Q: The target is ribosomal-protein-S18p-alanine acetyltransferase from an uncultured Candidatus Thioglobus species, possibly just one domain of it: MAIKFRKATDDDINALHQLDQLSDSEHHWKLDFFSKNKILLAVIDREIAGFLAYQLSDVVEILRISTHPVFHRQGVASALIEQLKQHTLPIWLEVRAGNGRAYGLYKKLNFKETGIRKKYYSDGEDAKIMLFK

The starting binder is a nanobody, numbered sequentially along its chain, as is the target: QVKLEESGGGLVQAGGSLRLSCAASGSISGINSMGWFRQAPGKEREFVADIRTRSGITYYADSVKGRFTIYRDNYKNTVYLQMNSLKPEDTAVYYCNARSILLLEDYWGQGTQVTVSS

A: All structures and binding outcomes here are computed predictions, and none has been measured.

Q: Would D50G, in the binder's CDR2, be likely to compromise its hold on the target?

A: Yes, the hold is predicted to weaken. In the starting design, D50 forms a salt bridge with R117, on a strand of the target. Glycine has no side chain to offer that arginine, and the variant cannot be placed on the target with confidence. The lost charge pair is a plausible cause, though glycine can also loosen the backbone. The starting design remains the current lead.

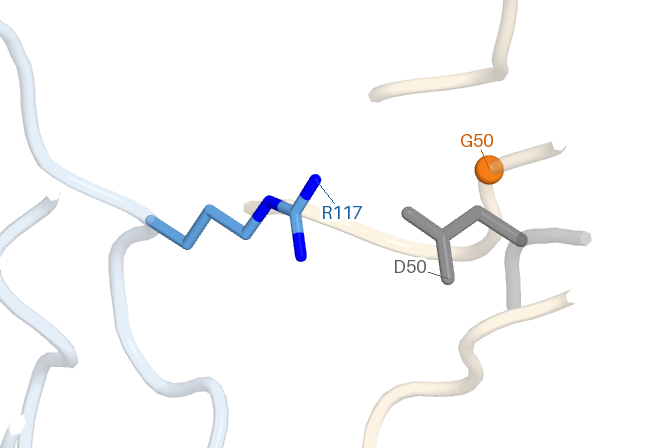
D50G beside target R117, with the binder's old side chain in gray, the new residue in orange and the target in blue. Dashes in these pictures mark polar contacts in a single prediction; the text counts only contacts that most of the models share.

Q: Does D50S compromise recognition of the target?

A: Yes, predicted recognition suffers, so D50 stays. Serine can hydrogen bond, but it is shorter than aspartate and uncharged, so it cannot reproduce the salt bridge with target R117. Again no reliable binding arrangement emerges. Together with the glycine result, this suggests that the position needs the negative charge or the reach of aspartate.

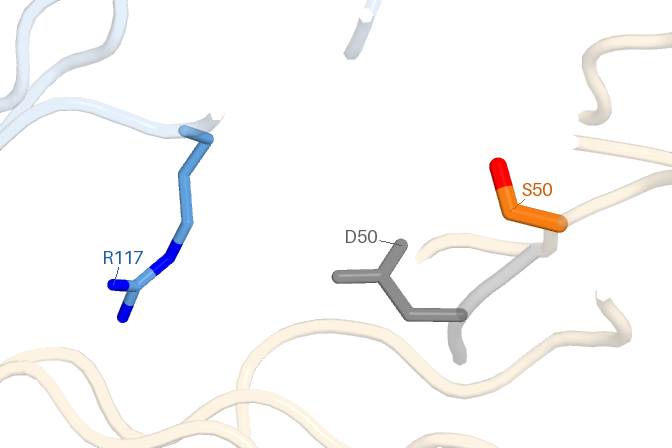
D50S on the binder, shown with target R117.

Q: Which label fits L102S in CDR3: beneficial, detrimental or neutral?

A: Detrimental, according to the prediction. The binder's L102 rests against V59 and P90, nonpolar residues in the target's loops. Leucine can shield such a patch from water, while a small, polar serine would probably leave much of it uncovered. The variant's position on the target is uncertain, and leucine is kept.

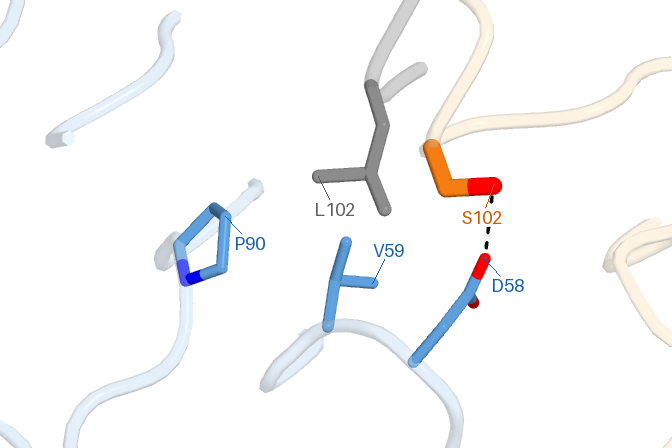
L102S with target residues D58, V59 and P90.

Q: Does R52Y, in CDR2, favour or disfavour binding?

A: It is predicted to disfavour binding, and the current lead stands. The binder's R52 forms salt bridges with E61 and E94 on the target's strands and lies against E61 and W92, though it also sits near the like charge of target R117. Tyrosine could in principle pack on a tryptophan, but it has no positive charge for the glutamates. With no trustworthy model of the complex, the likeliest reading is that the salt bridges outweigh any repulsion from R117.

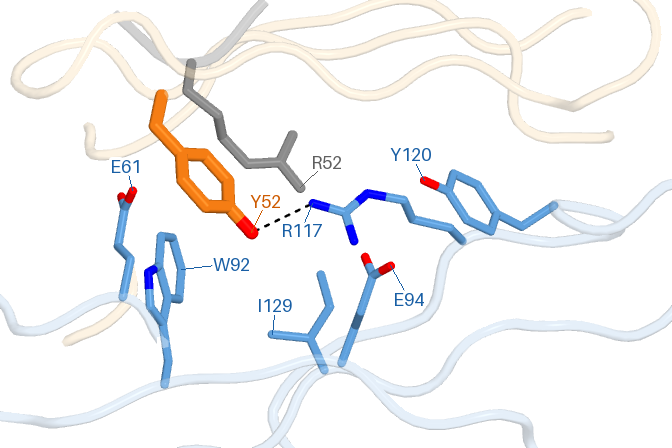
R52Y among target residues E61, W92, E94, R117, Y120 and I129.

Q: Does L102F make the binder bind the target better?

A: No, it is expected to bind worse, so L102 stays. Phenylalanine preserves the nonpolar character that suits target V59 and P90, yet the variant finds no convincing fit. Its ring is larger and flatter than leucine's branched tip. Since serine also does worse, this patch may select for shape and size as well as hydrophobicity.

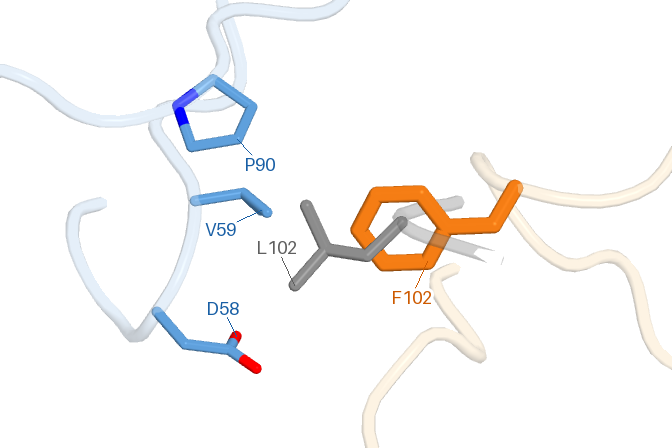
L102F next to target D58, V59 and P90.

Q: Which direction does binding move with N32G, Y59W and L102M together?

A: Downward, in the prediction, and none of them is kept. In the current lead, N32 in CDR1 only grazes target D58 and V59, Y59 in CDR2 brushes target L63 and Y120, and L102 sits on target V59 and P90. The trial removes a side chain, enlarges a ring and exchanges a branched chain for a flexible one. The resulting complex is too uncertain to read contacts from. The earlier results at 102 make methionine a suspect, but this trial cannot assign the blame.

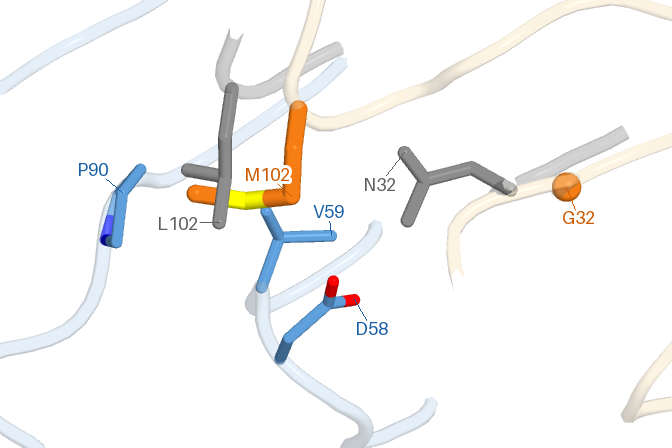
The binder's L102M and N32G, with target D58, V59 and P90.

Q: Would S33V, Y59R and R99L together be likely to compromise the hold?

A: Unlikely; the predicted hold tightens greatly, and this becomes the current lead. In CDR1, S33 has only a glancing contact with target R117, whereas V33 packs against target W92. In CDR3, R99 touches target I129 but puts its positive charge near target R117; L99 keeps the I129 contact without that repulsion. At binder position 59, tyrosine's faint contacts give way to an arginine that forms a salt bridge with target E94 and both hydrogen bonds to and lies against target Y120.

Elsewhere, the binder's framework residue F37 gains a contact with R117, while D50 comes near the like charge of E94. Better nonpolar packing and relief of repulsion are plausible reasons for the gain, but this trial does not separate the substitutions.

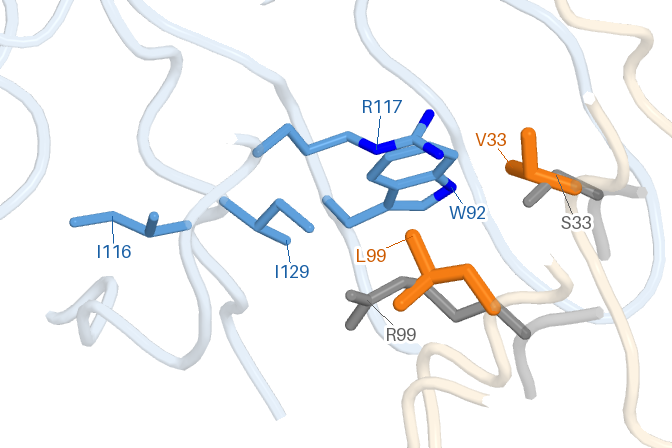
R99L and S33V, shown with target W92, I116, R117 and I129.

Q: Does L104A, in CDR3, compromise recognition?

A: No, predicted recognition improves, and the substitution joins the current lead. Both leucine and alanine touch T114 on a target strand, so the contacts do not explain the gain. A smaller side chain may let the loop settle more easily, but that is conjecture.

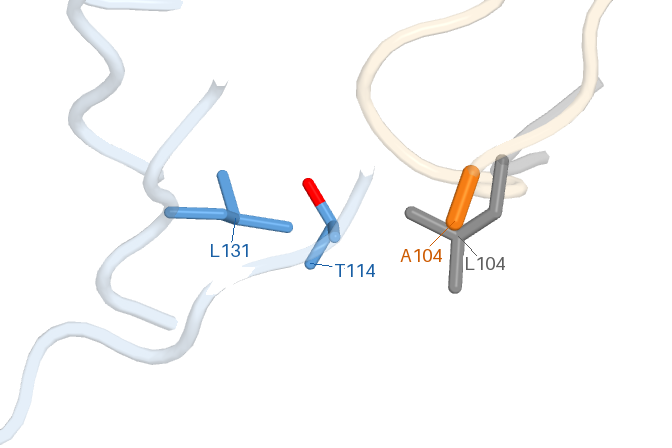
L104A near target T114 and L131.

Q: Is R52V beneficial, detrimental or neutral?

A: Strongly detrimental, as modelled, so it is dropped. In the current lead, R52 still lies against target E61 and pairs with both E61 and E94. Valine is short and nonpolar, with neither the reach nor the charge to serve those carboxylates, and no dependable placement is found. The gains made elsewhere apparently do not make this arginine dispensable.

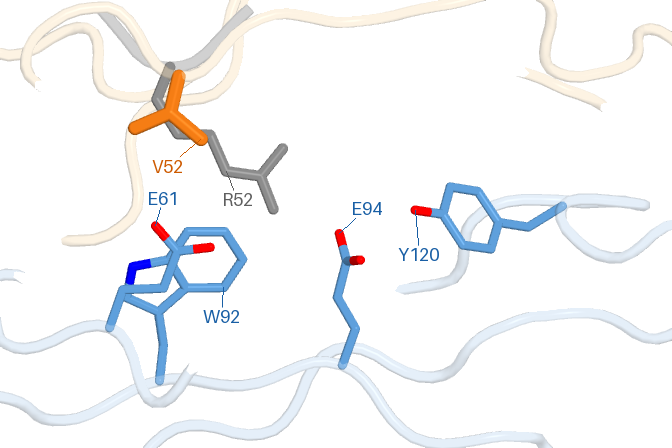
R52V with target E61, W92, E94 and Y120.

Q: Does I57L, in CDR2, favour or disfavour binding?

A: Neither; predicted binding is about the same. The binder's I57 touches target Q55, while leucine leans on target L63 instead, and binder R52 picks up a contact with target W92. These isomers differ only in where they branch, and they seem to trade one packing contact for a comparable one. The current lead keeps isoleucine.

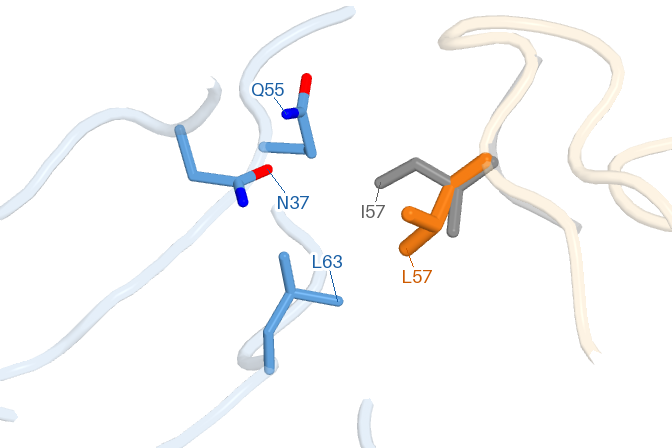
I57L alongside target N37, Q55 and L63.

Q: Does combining R52I, I57A and A104V make the binder bind better?

A: No, it is predicted to bind far worse, and the current lead is unchanged. Isoleucine at 52 cannot make arginine's salt bridges with target E61 and E94. Alanine shortens the side chain that meets target Q55, and valine adds bulk where A104 meets target T114. The model gives no credible complex. Losing R52 could be enough, given the other trials there, but the effects of I57A and A104V remain unknown.

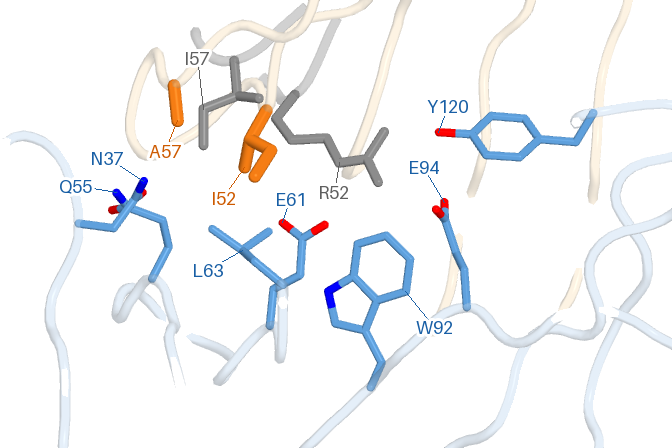
R52I and I57A, with target N37, Q55, E61, L63, W92, E94 and Y120.

Q: Which way does binding move with R52A alone?

A: Sharply downward, by prediction, so R52 stays. Alanine gives up the packing against target E61 along with the salt bridges to E61 and E94, and the binder's placement becomes unclear. Alanine is too small to be a likely source of clashes, which suggests that replacements here suffer mainly from the absence of what arginine supplies.

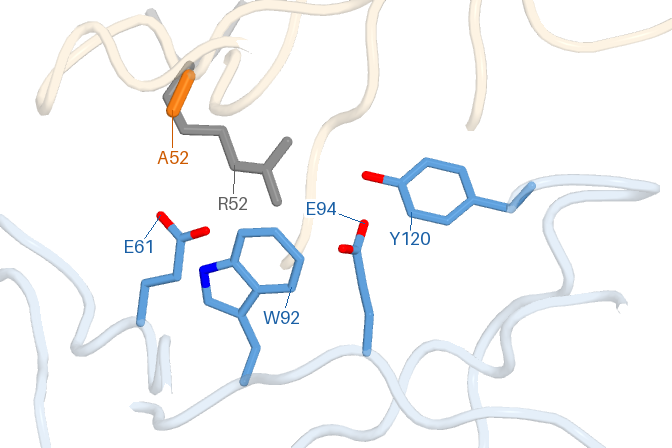
R52A with target E61, W92, E94 and Y120.

Q: Would R59Y, which restores the binder's original tyrosine, be likely to compromise the hold?

A: Unlikely; the hold is predicted to tighten, and this becomes the current lead. Going into this trial, R59 rests on target Y120 and Y121, and its earlier salt bridge with E94 is no longer seen. Tyrosine instead packs against W29 in a target loop, an aromatic pairing that may account for the gain. Binder D50 also gains packing with Y120, while framework E46 loses its contact with target K119 and framework D62 its hydrogen bond to target S122.

Because undoing Y59R helps, the large gain from the trial that introduced it probably comes from S33V, R99L or both.

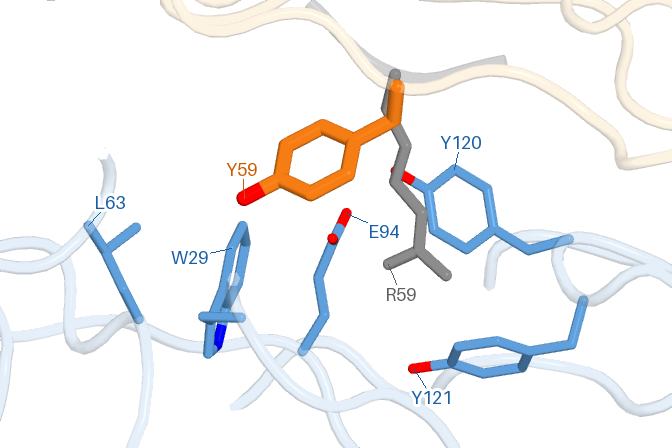
R59Y among target W29, L63, E94, Y120 and Y121.

Q: Does N97D, in CDR3, compromise recognition?

A: No, predicted recognition is essentially unaffected. The binder's N97 hydrogen bonds to target R117, and aspartate turns this into a salt bridge, while binder I57 loses its contact with target Q55. R117 already has an acidic partner in D50, so another may add little beyond the cost of shedding its water. The current lead retains asparagine.

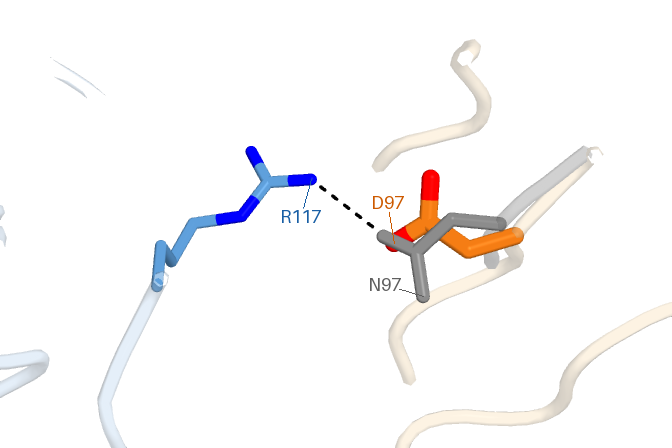
N97D beside target R117.

Q: Which label fits L99D: beneficial, detrimental or neutral?

A: Detrimental, by a large predicted margin, so L99 stays. Leucine lies against target R117 and I129. Aspartate forms a salt bridge with R117 but gives up that packing. Elsewhere, binder E44 gains a salt bridge with target K119, R52 touches target W92, and D62 regains its hydrogen bond to target S122. Against this, framework F47 loses a backbone-to-backbone hydrogen bond with K119, and I57 leaves target Q55.

New salt bridges do not guarantee a better design. Position 99 seems to prefer nonpolar bulk beside I129, where a partly buried charge would be costly.

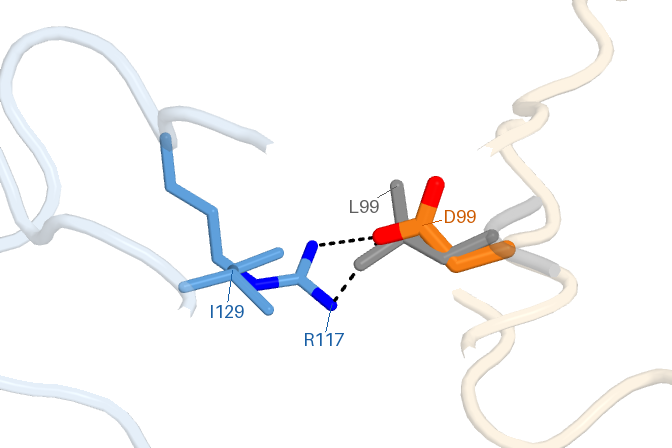
L99D with target R117 and I129.

Q: Does R52Q favour or disfavour binding?

A: It heavily disfavours predicted binding and is not kept. Glutamine is fairly long, can donate hydrogen bonds and would remove the repulsion from target R117. But it cannot form arginine's salt bridges with target E61 and E94, and the prediction settles on no clear complex. Polarity alone appears insufficient: every replacement tried at 52 lacks the positive charge, and every such variant does worse.

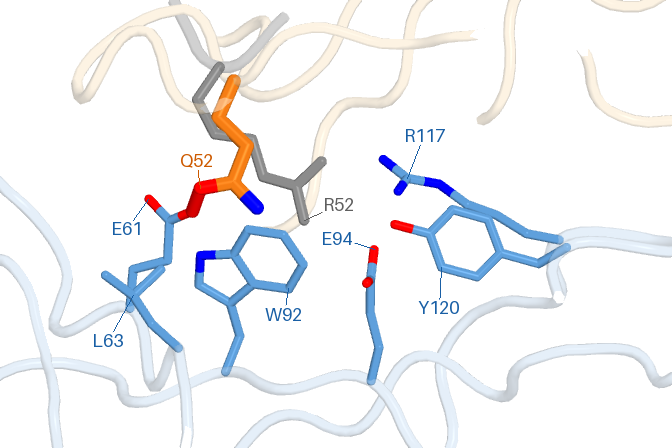
R52Q amid target E61, L63, W92, E94, R117 and Y120.

Q: Do G30S, R54G and I101P together make the binder bind better?

A: No, predicted binding falls, and the current lead stands. Position 30 in CDR1 makes no lasting contact as either glycine or serine. In CDR2, R54 lies against target S57 and forms a salt bridge with target D58, and glycine loses both. In CDR3, proline keeps I101's contact with target W92, though it constrains the backbone.

Binder R52 and D62 gain hydrogen bonds to target Y120 and S122 respectively, and L99 reaches W92. However, F47 loses its backbone bond to target K119, I57 leaves target Q55, and L102 leaves target V59. The missing salt bridge or a reshaped CDR3 could explain the drop, but neither is tested alone.

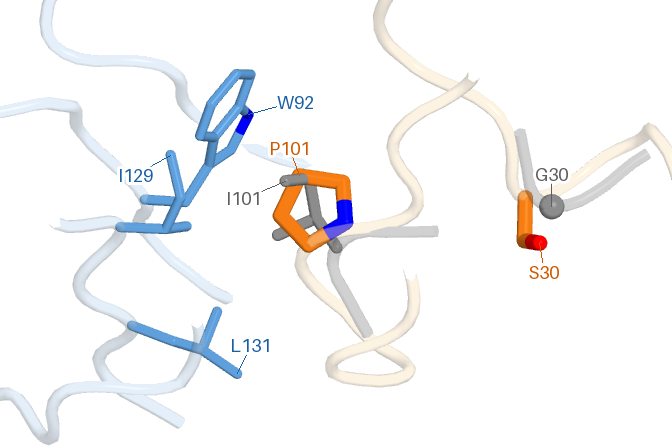
I101P and G30S, with target W92, I129 and L131.

Q: Which design comes out best overall?

A: The one from the R59Y trial, which differs from the start by S33V, R99L and L104A. It is predicted to bind far better than the start, with a confidently modelled interface: QVKLEESGGGLVQAGGSLRLSCAASGSISGINVMGWFRQAPGKEREFVADIRTRSGITYYADSVKGRFTIYRDNYKNTVYLQMNSLKPEDTAVYYCNALSILLAEDYWGQGTQVTVSS

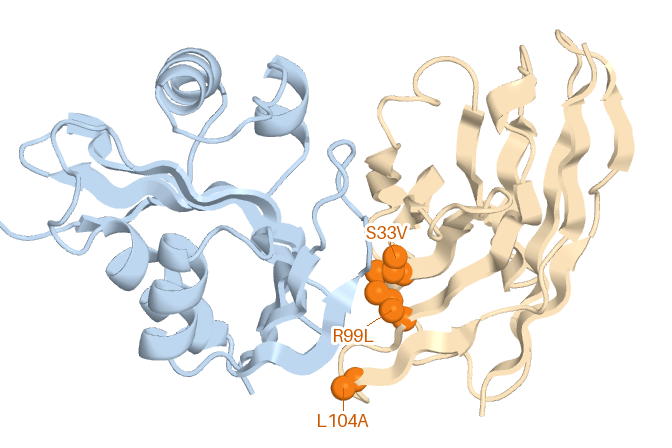
The whole final complex, with the target in pale blue, the binder in pale orange and the side chains that differ from the start as orange spheres.

Q: What does this target want from a binder?

A: The predictions favour complementary charges in CDR2, above all arginine at 52 for target E61 and E94, and aspartate at 50 for target R117. Binder R54 also pairs with target D58, although its contribution is not isolated.

Around these charges, they favour well-fitted nonpolar side chains: V33 and I101 on target W92, L99 on target I129 and R117, and L102 on target V59 and P90. Tyrosine at 59, against target W29, is preferred to arginine, and alanine at 104 to leucine. The modelled framework helps too, with F37 against target R117 and F47 meeting target K119 and Y120. There is some latitude at 57, for isoleucine or leucine, and at 97, for asparagine or aspartate.

The predictions argue against removing the charge at 50 or 52, putting a charge at 99, or exchanging leucine at 102 for a small polar residue or an aromatic ring.